Engineer: How does a nanobody grip a surface where greasy side chains sit among charges and exposed backbone? That is the problem on SgcQ protein from the Terrabacteria group.

Target: MNALERIFARPKPIIGMVHLPASPGWSRHRDGVTLDAVVDATRRDIEALQSGGVDGVMYCNEADLPYATRVGPEVPAFMAAVIARTAGGLSLPFGVNVLWDPVASLAVAAATGARWVREVMSGVFETDMGLLASDPAAIFAERARLGIVDCALFANIAPEFARSIAGRDVASRARGAAYFGFDALLVSGPMAGIAFEMSELRAAKEAAPGTPVLANTGVRPENVVEALRYADGAIVGTSLKVDGHIWNPVDPERVRRLVAAAGEVRGG

Starting nanobody: QLQLVESGGGLVQAGGSLRLSCTASGSGYNMGWFRQGPGKEREFVAYILGDSGTIYYADSVKGRFTISRDNAKNTLYLQMNSLKSEDTAVYYCAANEPLQGAIDVWGKGTRVTVSS

Co-folded model of the target and the binder:
Amino acid sequence: MNALERIFARPKPIIGMVHLPASPGWSRHRDGVTLDAVVDATRRDIEALQSGGVDGVMYCNEADLPYATRVGPEVPAFMAAVIARTAGGLSLPFGVNVLWDPVASLAVAAATGARWVREVMSGVFETDMGLLASDPAAIFAERARLGIVDCALFANIAPEFARSIAGRDVASRARGAAYFGFDALLVSGPMAGIAFEMSELRAAKEAAPGTPVLANTGVRPENVVEALRYADGAIVGTSLKVDGHIWNPVDPERVRRLVAAAGEVRGG
Amino acid sequence: QLQLVESGGGLVQAGGSLRLSCTASGSGYNMGWFRQGPGKEREFVAYILGDSGTIYYADSVKGRFTISRDNAKNTLYLQMNSLKSEDTAVYYCAANEPLQGAIDVWGKGTRVTVSS
């Protein structure tokens, strides 16, 4: 039984993003926004995602711009506090991602009981945040140290804002990450509809057929059927928002439309 | 704070070989080499992960360069064979903590000149 089968109630899960507003102390943090207000907005997003039919949700600090590979303690503390006050409203599994910081992501998972963490956890990249060399052995050891070995590791092997600089293609990165025992592989694409994104999903799945591969970022109703021909599930954020705008609340009608489109593949 | 000291640079004829060393003041780090040629931006050469030993190479050096380390001496090596004039550069040792992905520790560099 692979990690997706252990975590999600159905095959080819759709994971909806819960984007938090900027953490206290970050440049986009708005004056007067209280924790209570964030909790209330987050509950509304969770309800929209659940009622729209997603199979799980993932909390993420999307608005903490510009992203850092090592965040201050306010970020995981803020995220954990919001999760602690909102996760009781979920009938679905949830994951967490402190963007670009796998250690902070694991810490939030340990504090909250999240079922998975998403991050770049292997490979060498030139990124908009700087040069990055992930150490999978250290990441696996940190999960064990925190006592959360059943928290799945979803490794992003083709991240946005980055390019691999070590001369390894997607297939090679997928084989390596799968061999190290990451629970799922994520392929992030450029914006939706670009054929190159589909070729990377295919390459990753063909290279690591025994490991789940998820389409990450850029998923929308118009491409989800084709993406799920190769991917074992999808993580969807921006297209589910009011007007398709990343900083807006989740729109339950957009969630229903995405899930309905995906049902064609899953209903078969 | 981790310190990195490179050595082994020098003048070598094209087709020749040279071995660079980088001594670290601590252990357990991911480590590698970058280089900066005349009038060029700093570029990736090779990297080795501290715990797993996984090795990465830039396409331009695959098959010619070999990265390795001696954990007992906290020393990283770069064996450079079949050297070309385009390998002329200042070579920098670099490192990061395994749980901190950012490569943020740098040596002062060692000069390699490949003459034709």

Analyst: It has to cover the greasy parts without stranding polar groups. All structures and binding effects here are computed, not measured. Numbering is sequential along each chain, not an antibody scheme, and "the parent" means the best design so far.

Engineer: Binder A102 only grazes target T69, L131 and L132. Does the A102L variant hold on more tightly?

Analyst: By prediction, yes, and it becomes the parent. Leucine rests against target G130, probably filling space alanine cannot reach.

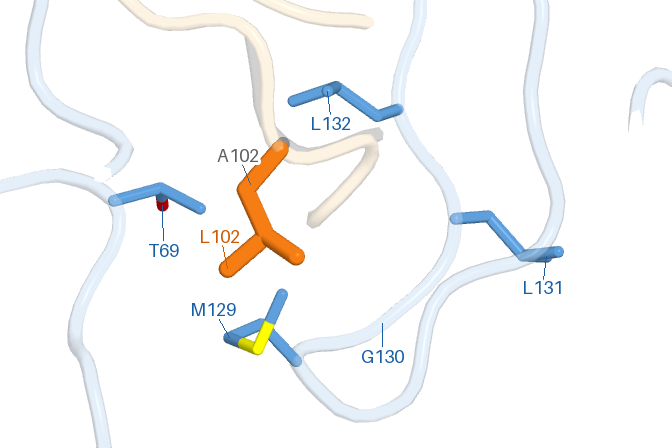
A102L beside target T69 and M129 to L132, with the old side chain gray, the new orange and the target blue. Each close-up shows one of several predicted models, with close polar atoms joined by dashes; the discussion ignores those that don't recur across predictions.

Engineer: With that leucine on target G130, does L102T make a better or worse binder?

Analyst: A worse one, as modelled. Threonine hydrogen-bonds to target T69, and binder Q100 to target R70, but these apparently cannot replace leucine's packing.

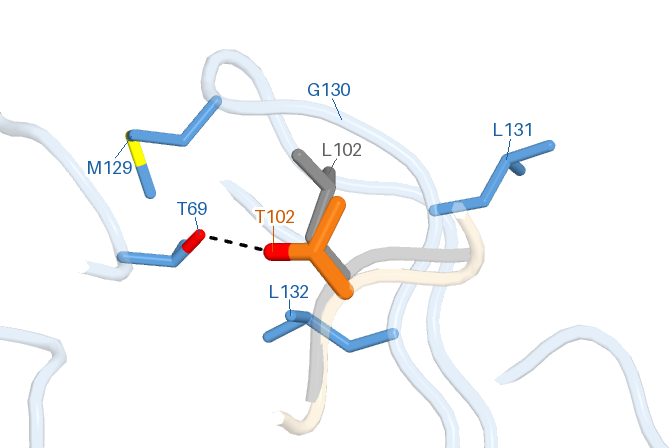
L102T beside target T69 and G130.

Engineer: Binder Q100 contacts target T69 and R70, while G101 pairs backbones with target A133. What affinity change is expected for Q100T+G101L?

Analyst: A decrease. Threonine hydrogen-bonds to R70, and leucine keeps the pairing while touching target T69, W100, P102, L132 and S134. These contacts don't explain the loss.

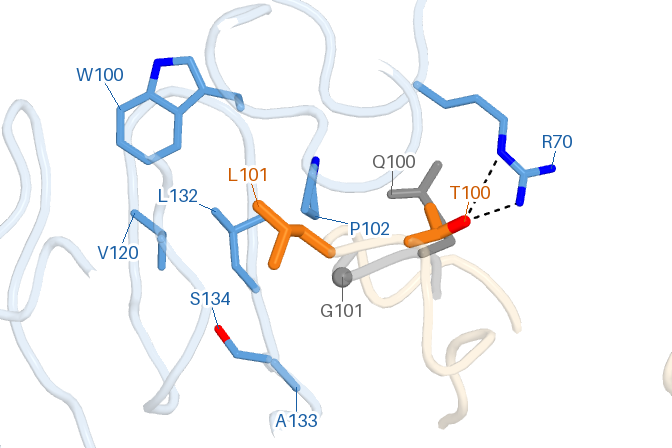
Q100T+G101L near target R70, W100 and A133.

Engineer: Binder L49 skims target S134 to P136, and L102 meets target G130. Is binding lost with L49V+L102Y?

Analyst: Yes, predicted binding declines sharply, with no reliable placement of the nanobody. Tyrosine may be too bulky, but either mutation could be responsible.

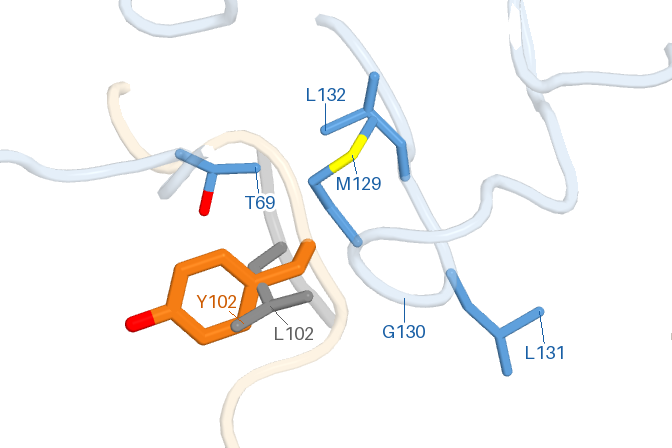
L102Y laid onto the parent's pose near target T69 and G130.

Engineer: Binder I103 pairs backbones with target L131 and lies against it and A133. Does I103S tighten the grip?

Analyst: Seemingly not; the modelled grip loosens greatly and the pose becomes uncertain. Serine could make the same backbone bond, so the hydrophobic side chain probably matters.

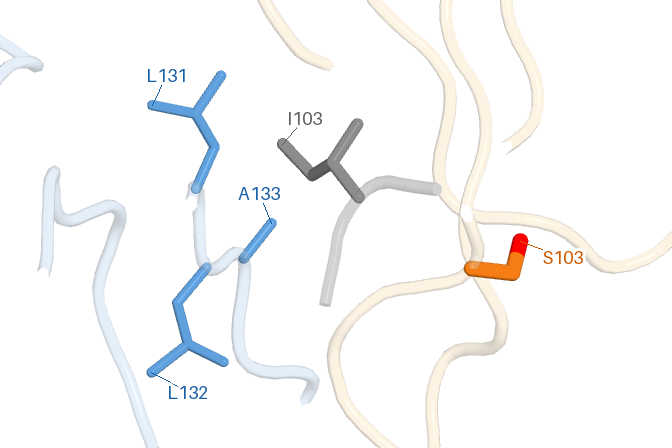
I103S overlaid on the parent's pose beside target L131 to A133.

Engineer: Binder N96 hydrogen-bonds to the target's A133 backbone, and P98 touches target D135. Is N96H+P98S better or worse?

Analyst: Far worse in prediction, with no convincing complex. Losing asparagine's fit or proline's rigidity might unsettle the binding loop.

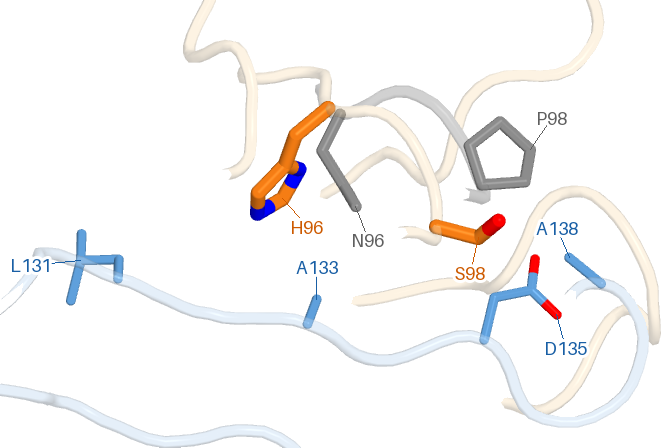
N96H+P98S laid onto the parent's pose near target A133 and D135.

Engineer: Back at the leucine on target G130, what should L102V do to affinity?

Analyst: A decrease is expected. Valine touches target T69 instead, perhaps because, like threonine, it is too short to reach G130.

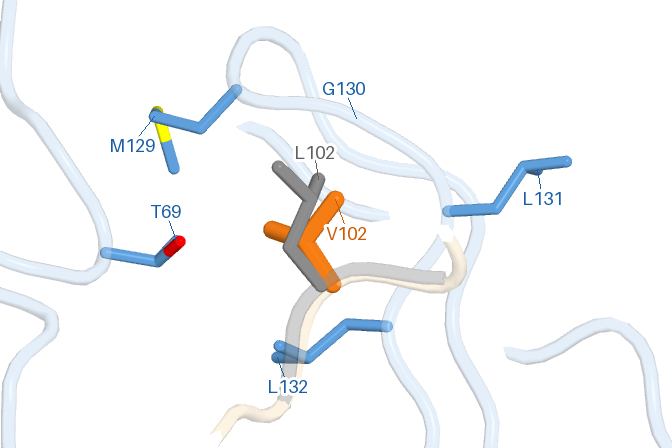
L102V beside target T69 and G130.

Engineer: Binder P98 leans on target D135. Does P98K cost binding?

Analyst: Yes, computed binding falls steeply, leaving no trustworthy pose. Proline's shape may matter more than offering the aspartate an opposite charge.

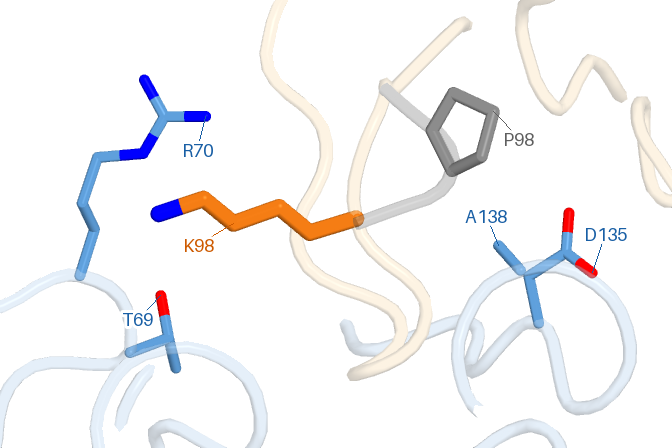
P98K overlaid on the parent's pose near target R70 and D135.

Engineer: Binder D51 sits near the similarly charged target D135, and G101 has only its backbone bond to target A133. Does D51I+G101Q hold more tightly?

Analyst: It is predicted to, and both mutations join A102L in the parent. I51 makes a backbone hydrogen bond to D135 and covers target A137 and A138. Q101 keeps the pairing, hydrogen-bonds to the target's S134 and W100 backbone, and touches its P102 and L132. Relieved repulsion plausibly helps, though this step cannot apportion credit.

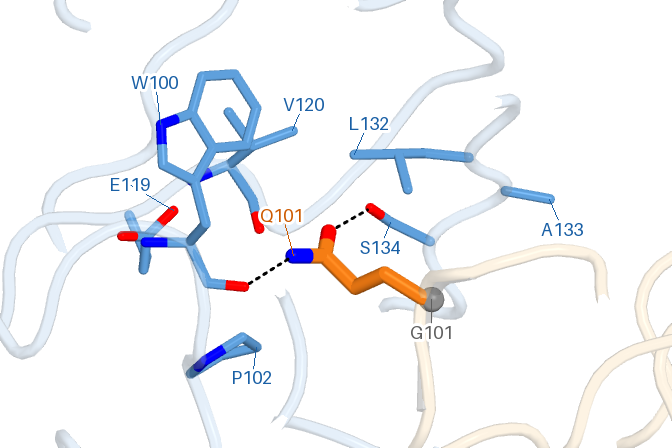
G101Q among target W100, P102, L132 and S134.

Engineer: Binder Y56 lies on target V124, A166 and R168, and I103 on target L131 to A133. Does Y56H+I103F improve or worsen the binder?

Analyst: It is predicted to be much worse, without a dependable bound arrangement. Phenylalanine might crowd the paired backbones, or histidine might cover its patch poorly.

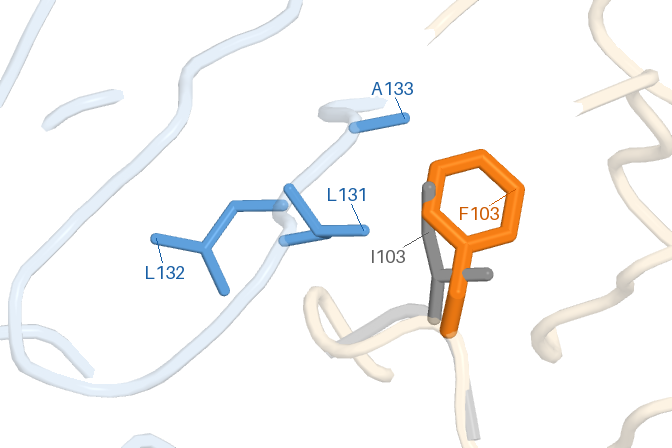
I103F beside target L131 to A133.

Engineer: Binder Q101 contacts target W100, P102 and L132 to S134. What affinity change is expected from Q101P?

Analyst: None to speak of, so glutamine stays. Proline retains the L132 contact and A133 backbone bond, suggesting that glutamine's side-chain hydrogen bonds are dispensable.

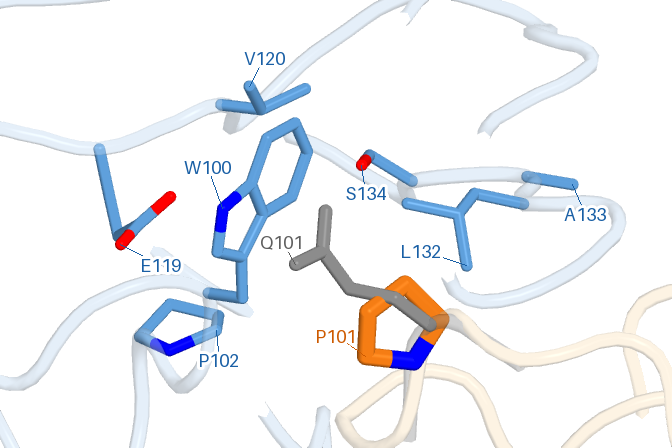
Q101P near target W100, L132 and A133.

Engineer: Is binding lost when Y56L replaces the ring against target V124, A166 and R168?

Analyst: Yes, modelled binding declines. Leucine keeps V124 and A166 but misses R168, so tyrosine's reach probably counts.

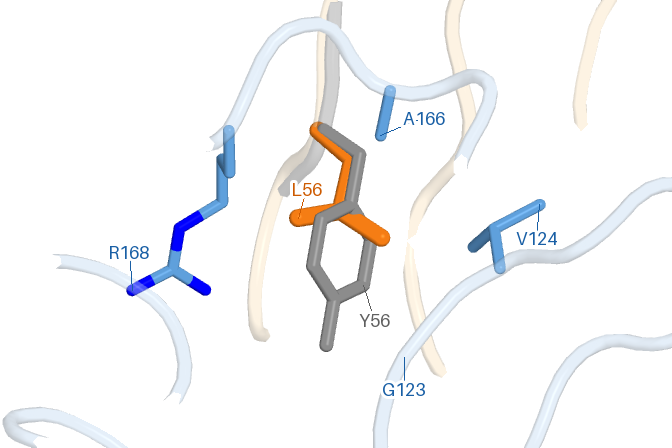
Y56L among target G123, V124, A166 and R168.

Engineer: Binder T54 just brushes target F180. Does T54I strengthen the hold?

Analyst: Yes, by prediction, and it is carried forward. Isoleucine nestles against target P136 and F180, nonpolar rings that likely suit it better than a hydroxyl. Nearby, binder S52 gains hydrogen bonds to target D135.

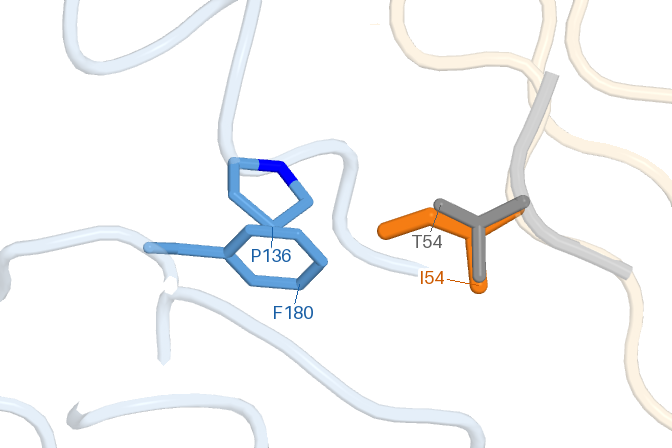
T54I beside target P136 and F180.

Engineer: Binder L49 now touches target D135, and L102 meets target G130 and L132. Is L49I+L102I a better or worse binder?

Analyst: Worse, as computed. I49 still touches D135, and I102 meets target T69 and G130. However, binder S52 loses a hydrogen bond to D135 and binder I103 loses L132, so branching nearer the backbone may disturb neighbours.

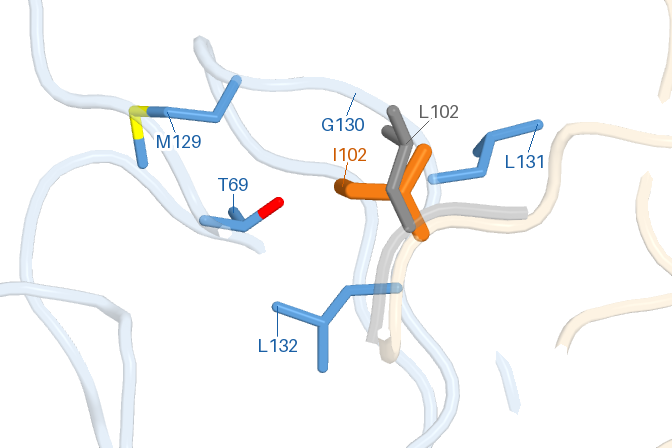
L102I near target T69, G130 and L132.

Engineer: Binder S52 hydrogen-bonds to target D135 through backbone and side chain. How should S52I change affinity?

Analyst: The prediction is a decrease. Isoleucine touches target A137 instead, while binder I51 loses target D135 and A137, and I54 loses target P136. New contacts elsewhere, including a salt bridge from binder E97 to target R70, apparently don't compensate.

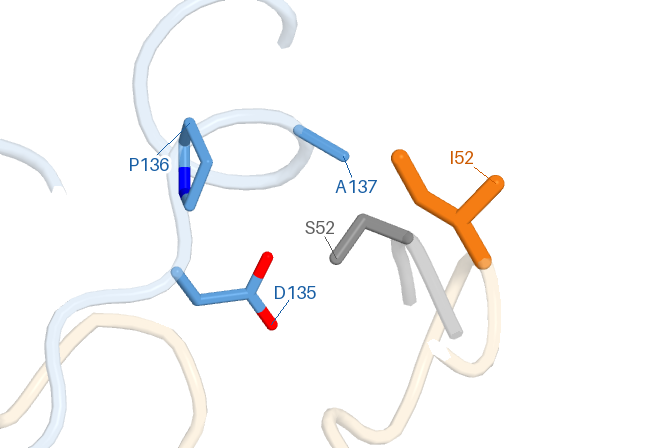
S52I beside target D135 to A137.

Engineer: Binder L49 rests on target D135, and I54 on target P136 and F180. Does binding suffer with L49A+I54N?

Analyst: Yes, predicted binding drops heavily. Alanine still meets D135, but asparagine keeps only F180. Binder S52 loses a bond to D135, and Y56 leaves target A166 and R168. Despite gains elsewhere, reduced hydrophobic bulk may loosen this side of the interface.

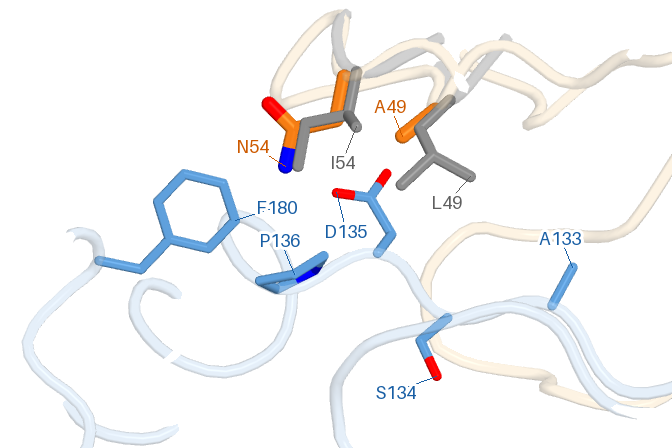
L49A+I54N near target D135, P136 and F180.

Engineer: Binder N30 hardly reaches target A133 and D135, while N96 bonds to the A133 backbone. Does N30Q+N96I grip more tightly?

Analyst: Seemingly not; the computed grip is far weaker, with no credible pose. Isoleucine's side chain cannot make that bond, a plausible cause, although N96 is never changed alone.

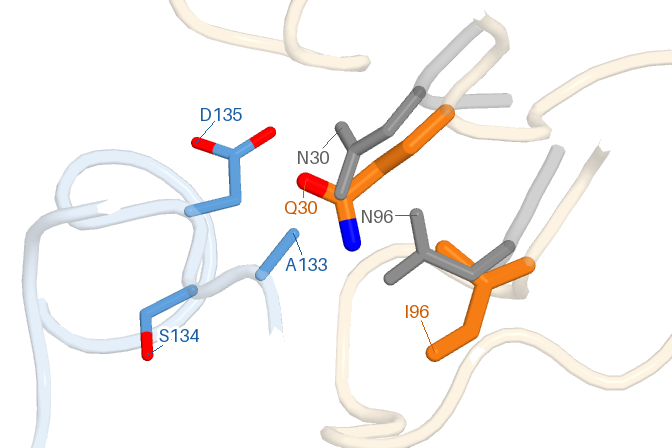
N30Q+N96I beside target A133 to D135.

Engineer: Which design comes out best overall?

Analyst: A102L+D51I+G101Q+T54I, predicted to be far better than the start, with a confidently modelled interface.

Its sequence: QLQLVESGGGLVQAGGSLRLSCTASGSGYNMGWFRQGPGKEREFVAYILGISGIIYYADSVKGRFTISRDNAKNTLYLQMNSLKSEDTAVYYCAANEPLQQLIDVWGKGTRVTVSS

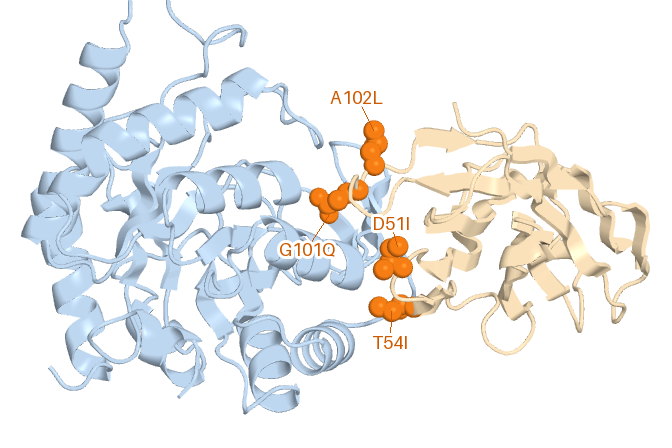
The final complex, with the target pale blue, the binder pale orange and side chains changed from the start as orange spheres.

Engineer: So what does this target want from a binder?

Analyst: The predictions favor backbone pairing from binder positions 101 and 103 to target A133 and L131, supported by hydrophobic I103, leucine at 102, proline at 98 and probably the hydrogen-bonding N96. Position 101 accepts glutamine or proline. Around target D135, they favor a small hydrogen-bonding serine at 52 and probably an uncharged residue at 51. Isoleucine at 54 suits target P136 and F180, and tyrosine at 56 spans target V124, A166 and R168.

They argue against shortening binder residues 56 or 102, making 54 or 103 polar, putting lysine at 98, or trading the hydroxyl at 52 for greasy bulk.